# Side-chain changes in a minibinder for a DUF302 domain-containing protein

A strand tyrosine, offering both a packing surface and a hydrogen-bonding partner, marked the binding site on the target, a DUF302 domain-containing protein. All structures and effects on binding described here were computed predictions, not measurements.

Target sequence: MRAGMEKGAMAMFHYTVETTKSVEEAIAALGEALKEHRFGILWQLDLTETLRSKGLAMDRPYRVLEVCNPHEAKAAVDTAVEAGYFLPCKIVVYEDGGKTKIGLPKPPVLMDLVERPELRPIAERVEQALIQAIEAAK

Starting binder, 70 residues: GGSSSGQSFEDALDIFIEVYRSGEYKNPEDFMKKLLKKIRQEIKSPEDRLRAIANAPVLVILFEVLNSSQ

The two are predicted to dock like this:
């Protein structure tokens, strides 16, 4: 009984890759790759430290990044103001199994929660750009 | 909105910890369902609820890491 016991459900909502880079190296490479797609990293959270402050120990680095292409963000909010509750997009960079992983919650899956079908093409365009940046950074 | 984003994540994280510590889940999908149910129960404002729900995928990935056999 091992990893992947709910693989189908988990794979539906995130895209995740491995890298031999450290967490810090992966974040640096990701920041450069994101610029090629007009995304910037707006904010970072050290979730390991945050969890410690709330009494839940985790002995591995886990970073949460918020990334934004302002033109795509504006397009989404112009389409449906509620899209703003799901922006900026998040990317996580963490250690698991001795490897660094870069994970992307899938933007179309999140935007489907707004129940506005016209958001889907925007979300898919954003997802493609972010996957390309992640693949270039890994 | 930095402060709003931080508060909605922290609210969702507090509920995540509650569900995680309960141990009352069968798998990651069931965990996600229970997390979303708990968010709807504990956060009364519809806007705050939606902001908290937006964090659920990050928290499910965190759940997977915490339950890693490594």
């Amino acid at each position: 009984m091992r990893a992947g016991m709910e693989k189908g459900a988990m794979a539906m909502f995130h895209y995740t890759v491995e890298t031999t880079k450290s967490v810090e190296e992966a974040i640096a490479a990701l920041g450069e790759a994101l610029k090629e797609h007009r995304f910037g990293i707006l904010w970072q959270l050290d979730l390991t430290e945050t969890l410690r402050s709330k009494g839940l120990a985790m002995d591995r680095p886990y970073r949460v990044l918020e990334v934004c292409n302002p033109h795509e963000a504006k397009a989404a909010v112009d389409t449906a103001v509620e899209a703003g509750y799901f922006l900026p997009c998040k990317i996580v960079v963490y250690e698991d199994g001795g490897k660094t992983k870069i994970g992307l919650p899938k933007p179309p899956v999140l935007m489907d929660l707004v129940e506005r079908p016209e958001l889907r093409p925007i979300a898919e365009r954003v997802e493609q750009a972010l996957i390309q940046a992640i693949e270039a950074a890994k | 909105g930095g402060s709003s984003s931080g508060q909605s994540f922290e609210d969702a994280l507090d509920i995540f910890i509650e569900v995680y510590r309960s141990g009352e889940y069968k798998n990651p999908e069931d965990f996600m369902k229970k997390l979303l149910k708990k968010i709807r129960q504990e956060i009364k404002s519809p806007e705050d609820r939606l902001r908290a729900i937006a964090n659920a995928p990050v928290l499910v990935i965190l759940f997977e890491v915490l339950n890693s056999s490594q």

That tyrosine was target Tyr62. The binder's third helix lay across it and the neighbouring strands, reaching target Tyr85 and Phe86. Its first helix covered target Leu47, Leu51 and Lys54, with binder Glu10 and Asp14 forming salt bridges to the lysine. Each mutant was made from the running best, initially this starting design.

## Mutant 1: P57V

Modelled in complex with the target, the P57V mutant was seemingly a weaker binder. Pro57, in the binder's third helix, had rested against target Pro105 and Leu110, whereas the valine version could not be placed reliably. Proline's compact ring, or its effect on the shape of the helix, may have suited this spot. The change was dropped.

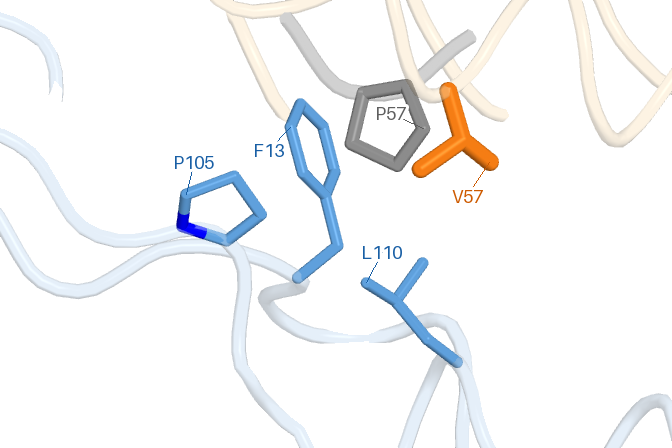
P57V, with the old side chain in gray, the new one in orange, and target Phe13, Pro105 and Leu110 in blue. Throughout, dashed lines are the polar contacts of just the one model drawn; some don't hold up in repeat predictions, and the text doesn't count them.

## Mutant 2: R51I

Modelling suggested that, with R51I, the binder roughly retained its affinity. Arginine and isoleucine both leaned on target Tyr85 from the third helix, so this contact apparently needed no positive charge. Binder Leu13 also picked up target Thr50, without evident benefit. The running best kept Arg51.

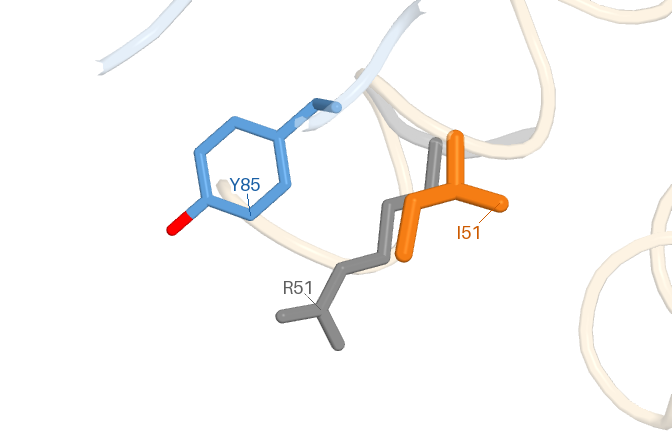
R51I beside target Tyr85.

## Mutant 3: I61D

Versus the running best, the I61D mutant was predicted to be the weaker binder. Ile61, in the binder's third helix, had covered His14, Val92 and Tyr94 on the target's strands. With aspartate, no dependable binding arrangement emerged, plausibly because burying a carboxylate against this largely nonpolar surface was costly. Ile61 stayed.

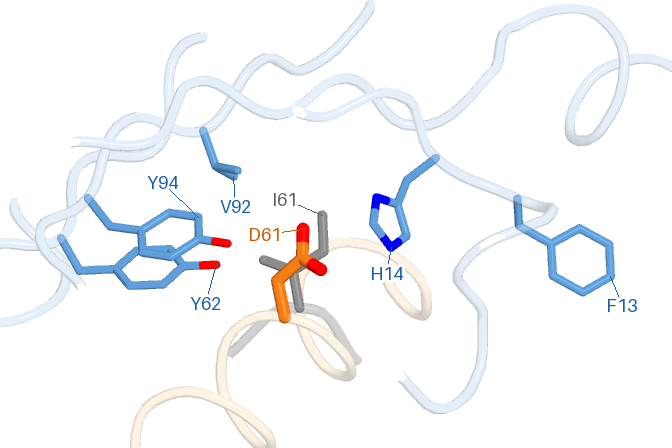
I61D with target Phe13, His14, Tyr62, Val92 and Tyr94.

## Mutant 4: E29D

The model's output for E29D was essentially unaltered binding. Glu29, in the binder's second helix, had sat near the like charge of target Glu6. The shorter aspartate made no persistent target contact, so any repulsion it relieved was probably minor. The change was not carried forward.

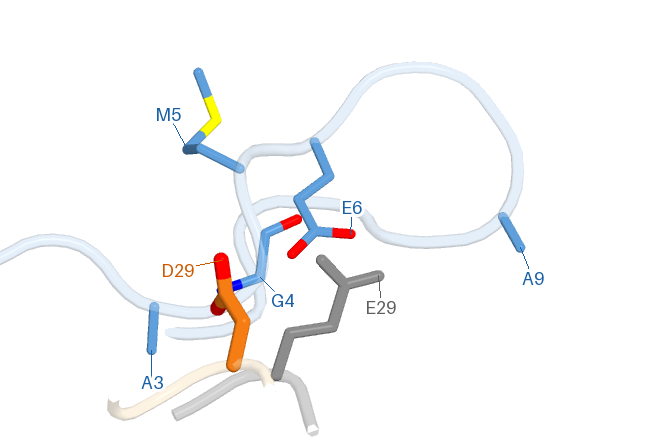
E29D with target Ala3, Gly4, Met5, Glu6 and Ala9.

## Mutant 5: V65I

The sequence containing V65I was predicted to bind more loosely. Val65, late in the binder's third helix, had nestled against target Tyr62 and Tyr94 while its backbone hydrogen-bonded to target Arg60. Isoleucine left the binder's placement uncertain. Extra bulk on a stiff, beta-branched side chain may have been hard to fit there. The running best was unchanged.

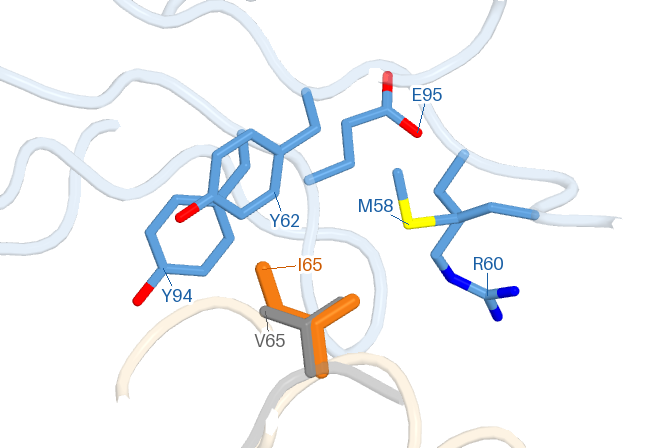
V65I among target Met58, Arg60, Tyr62, Tyr94 and Glu95.

## Mutant 6: I17V

In the modelled complex, the I17V mutant seemed no different as a binder. Valine preserved the first helix's contact with target Lys54 and added target Leu56, while binder Val60 lost touch with target Phe13. Either branched hydrophobe apparently served at this position, and the running best kept Ile17.

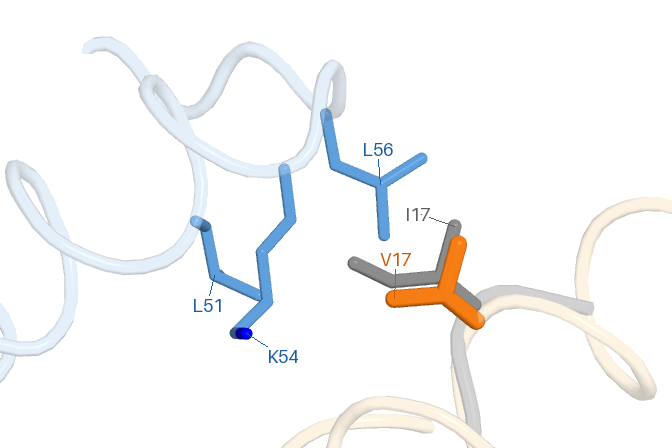
I17V beside target Leu51, Lys54 and Leu56.

## Mutant 7: F16I

Modelling suggested that the binder lost affinity upon F16I. Phe16, in the binder's first helix, had only grazed target Leu56, yet the mutant had no well-defined position on the target. So light a contact did not explain the loss, though the ring may have supported the binder's own fold. The change was discarded.

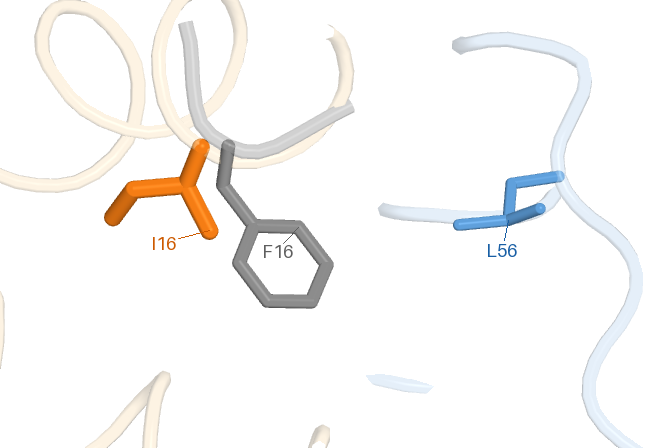
F16I near target Leu56.

## Mutant 8: S68K

Against the running best, the S68K mutant was predicted to be a far stronger binder. Ser68, at the end of the binder's third helix, had scarcely reached target Arg60 and Asp96. The longer, positively charged lysine formed a salt bridge with Asp96, which presumably outweighed the nearby like charge of target Lys101.

Elsewhere on that helix, binder Leu50 and Ile53 gained contact with target Val114, while binder Pro57 and Val60 lost target Leu110 and Phe13, respectively. This mutant became the running best.

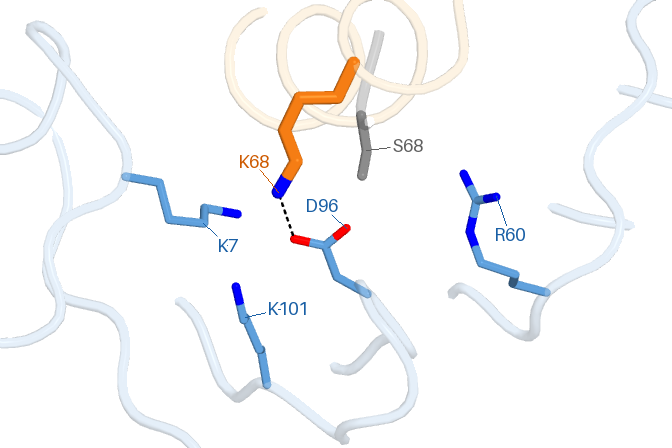
S68K with target Lys7, Arg60, Asp96 and Lys101.

## Mutant 9: I61Q

For I61Q, the model returned severely impaired binding. Binder Ile61 had been seated against target His14, Val92, Tyr94 and Pro105, and glutamine yielded no trustworthy complex. Since neutral glutamine and charged aspartate both fared poorly, the likely common cause was the loss of hydrophobic packing on these strands. Ile61 was retained.

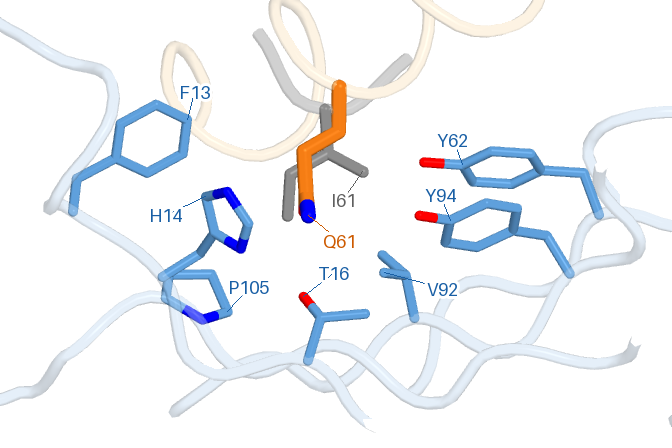
I61Q among target Phe13, His14, Thr16, Tyr62, Val92, Tyr94 and Pro105.

## Mutant 10: M32F

The sequence containing M32F was computed to bind about as tightly as the running best. Met32, in the binder's second helix, had no lasting target contact, whereas phenylalanine reached target Phe13 and Leu113. The added nonpolar contact brought no evident advantage, and the change was set aside.

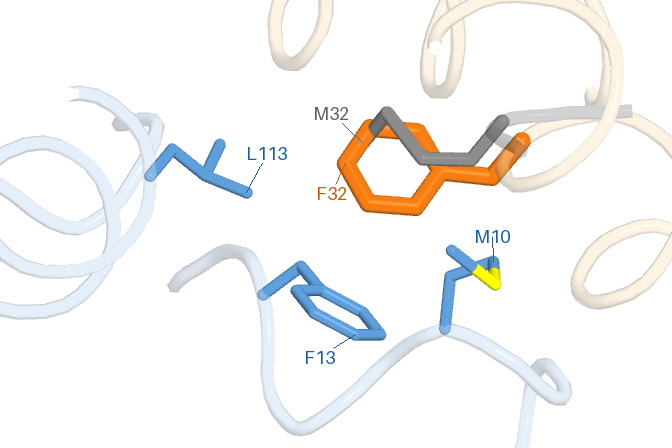
M32F with target Met10, Phe13 and Leu113.

## Mutant 11: S3I

Modelled with the target, the S3I mutant appeared to be a stronger binder. Ser3, in the binder's N-terminal loop, had made no stable contact, and isoleucine only brushed target Gly84, Tyr85, Leu87 and Pro88. Farther away, the backbone of binder Val58 gained a hydrogen bond to target Tyr62, and binder Val60 and Ile61 met target Phe13.

The benefit may have come partly from this settling of the third helix, although the contacts did not show how the loop would cause it. S3I joined S68K in the running best.

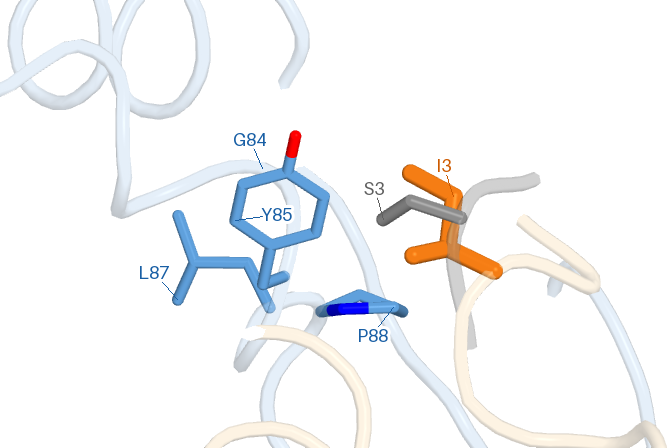
S3I near target Gly84, Tyr85, Leu87 and Pro88.

## Mutant 12: M32F alongside S3I

Modelling suggested that M32F, repeated on the new running best, cost the binder affinity. Binder Met32 now lay against target Met5 and Met10. Phenylalanine kept Met10 but exchanged Met5 for target Phe13 and Leu113. Binder Glu64 gained target Met10, while binder Pro57 and Ile61 lost Phe13 and binder Val58 lost its hydrogen bond to target Tyr62.

The ring may have competed with the third helix for Phe13, a cost that would have been smaller before S3I brought them closer. Met32 stayed.

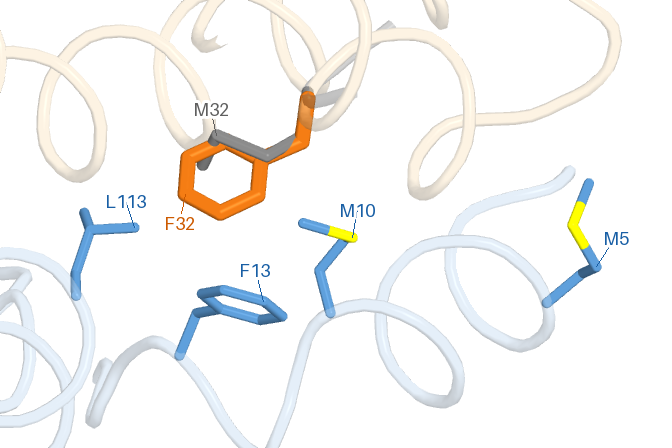
M32F with target Met5, Met10, Phe13 and Leu113.

## Mutant 13: L62K

Compared with the running best, the L62K mutant was expected to bind about equally well. Like binder Leu62, the lysine lay against target Leu47, Leu51, Met58 and Tyr62, presumably through its aliphatic stem, and kept the backbone hydrogen bond from the third helix to Tyr62.

Binder Leu13 gained target Thr50, and binder Phe16 gained target Leu51. Target Leu113 acquired a backbone hydrogen bond from binder Arg40 but lost binder Pro57. The change was not adopted.

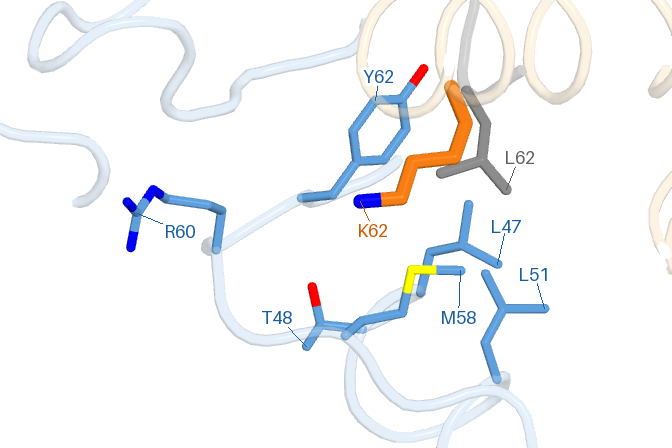
L62K among target Leu47, Thr48, Leu51, Met58, Arg60 and Tyr62.

## Mutant 14: V60A

The computed result for V60A was impaired binding. Val60, in the binder's third helix, had touched target Met10 and Phe13, and alanine kept only Phe13. Binder Pro57 gained target Leu110, but binder Leu50 and Ile53 lost target Val114, and Ile53 also lost target Leu113. Valine's bulk may have held the helix at an angle that supported those more distant contacts. Val60 was kept.

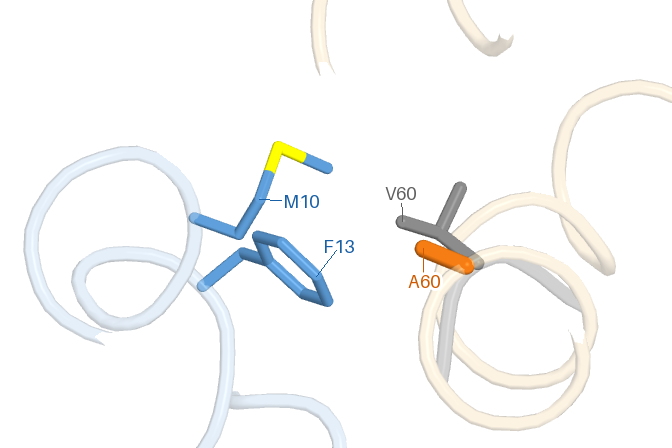
V60A beside target Met10 and Phe13.

## Mutant 15: V65M

The sequence containing V65M bound with roughly unchanged tightness in the model. Methionine kept binder Val65's contacts with target Met58 and Tyr94 and extended to target Arg60 and Asp96, while binder Val60 lost target Met10. A flexible, unbranched chain perhaps fitted where isoleucine had not, although the two were tried in different backgrounds. The running best kept Val65.

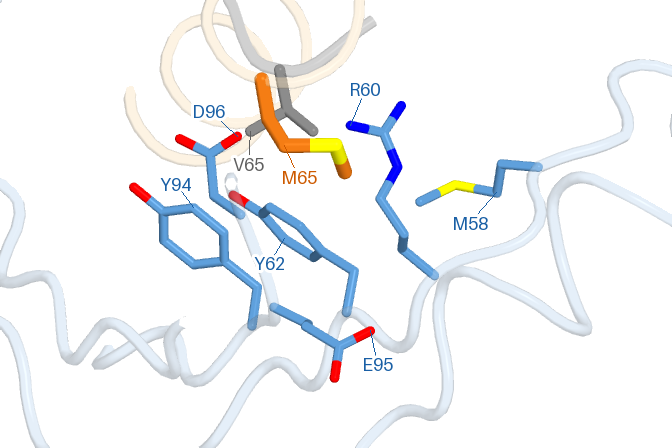
V65M with target Met58, Arg60, Tyr62, Tyr94, Glu95 and Asp96.

## Mutant 16: L62A

The L62A mutant, modelled on the target, was seemingly a stronger binder. Alanine gave up binder Leu62's contacts with target Leu47, Leu51 and Met58, but kept both the packing and the backbone hydrogen bond with target Tyr62. Binder Val65 now also reached Tyr62, binder Lys68 pressed against target Asp96, and binder Arg40 hydrogen-bonded to the backbone of target Leu113. Binder Leu13 lost target Leu47.

Since leucine and the long lysine had performed alike, small size plausibly mattered more than hydrophobicity here, letting the end of the third helix sit closer to the strands. The change was carried forward.

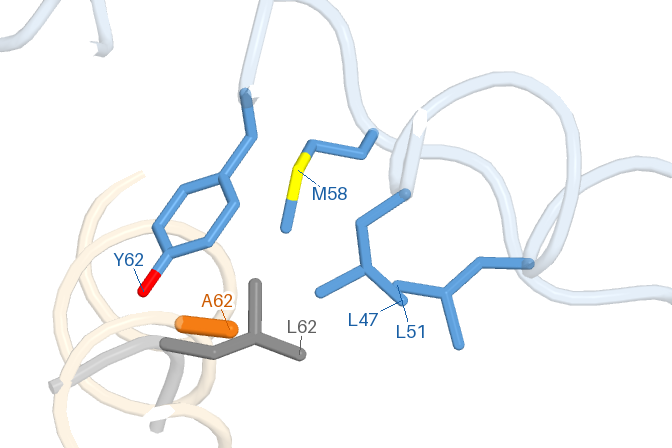
L62A with target Leu47, Leu51, Met58 and Tyr62.

## The overall best design

The overall best combined S68K, S3I and L62A. It was predicted to bind far better than the starting design, with a confidently modelled interface.

Final sequence: GGISSGQSFEDALDIFIEVYRSGEYKNPEDFMKKLLKKIRQEIKSPEDRLRAIANAPVLVIAFEVLNKSQ

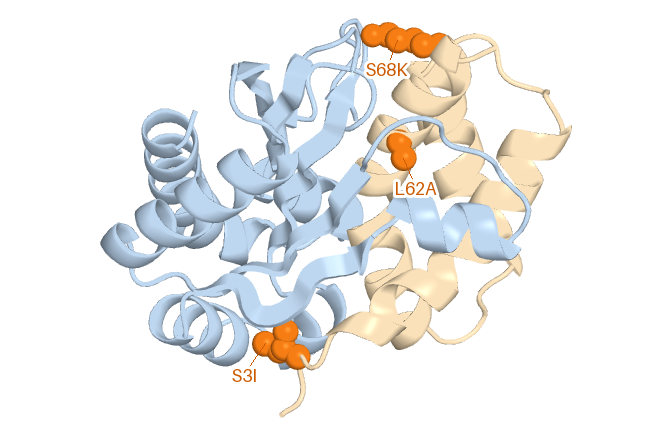
The final complex, with the target in pale blue, the binder in pale orange, and the side chains changed by S3I, L62A and S68K as orange spheres.

## What this target wanted from a binder

The predictions favored a largely nonpolar third helix seated on the target's strands. Binder Pro57, Val60 and Ile61 each outperformed the replacements tried, and position 65 accepted valine or methionine. Binder position 62 did best with a small alanine against target Tyr62. The largest predicted gain came from lysine at binder position 68, long enough to pair with target Asp96, and a hydrophobic isoleucine at binder position 3 helped as well.

In the final model, binder Leu50, Ile53 and Ala54 extended the nonpolar face onto the target's helices. From the first helix, binder Phe9, Leu13 and Ile17 added packing, while Glu10 and Asp14 paired with target Lys54. Of these supporting positions only 17 was varied, and it tolerated valine.

The predictions disfavored polar or charged side chains at binder position 61, valine at 57, alanine at 60, and isoleucine at 16 or 65. Phenylalanine at 32 was neutral in one background and harmful in another. Overall, they appeared to favor a well-seated third helix over extra contacts from larger side chains.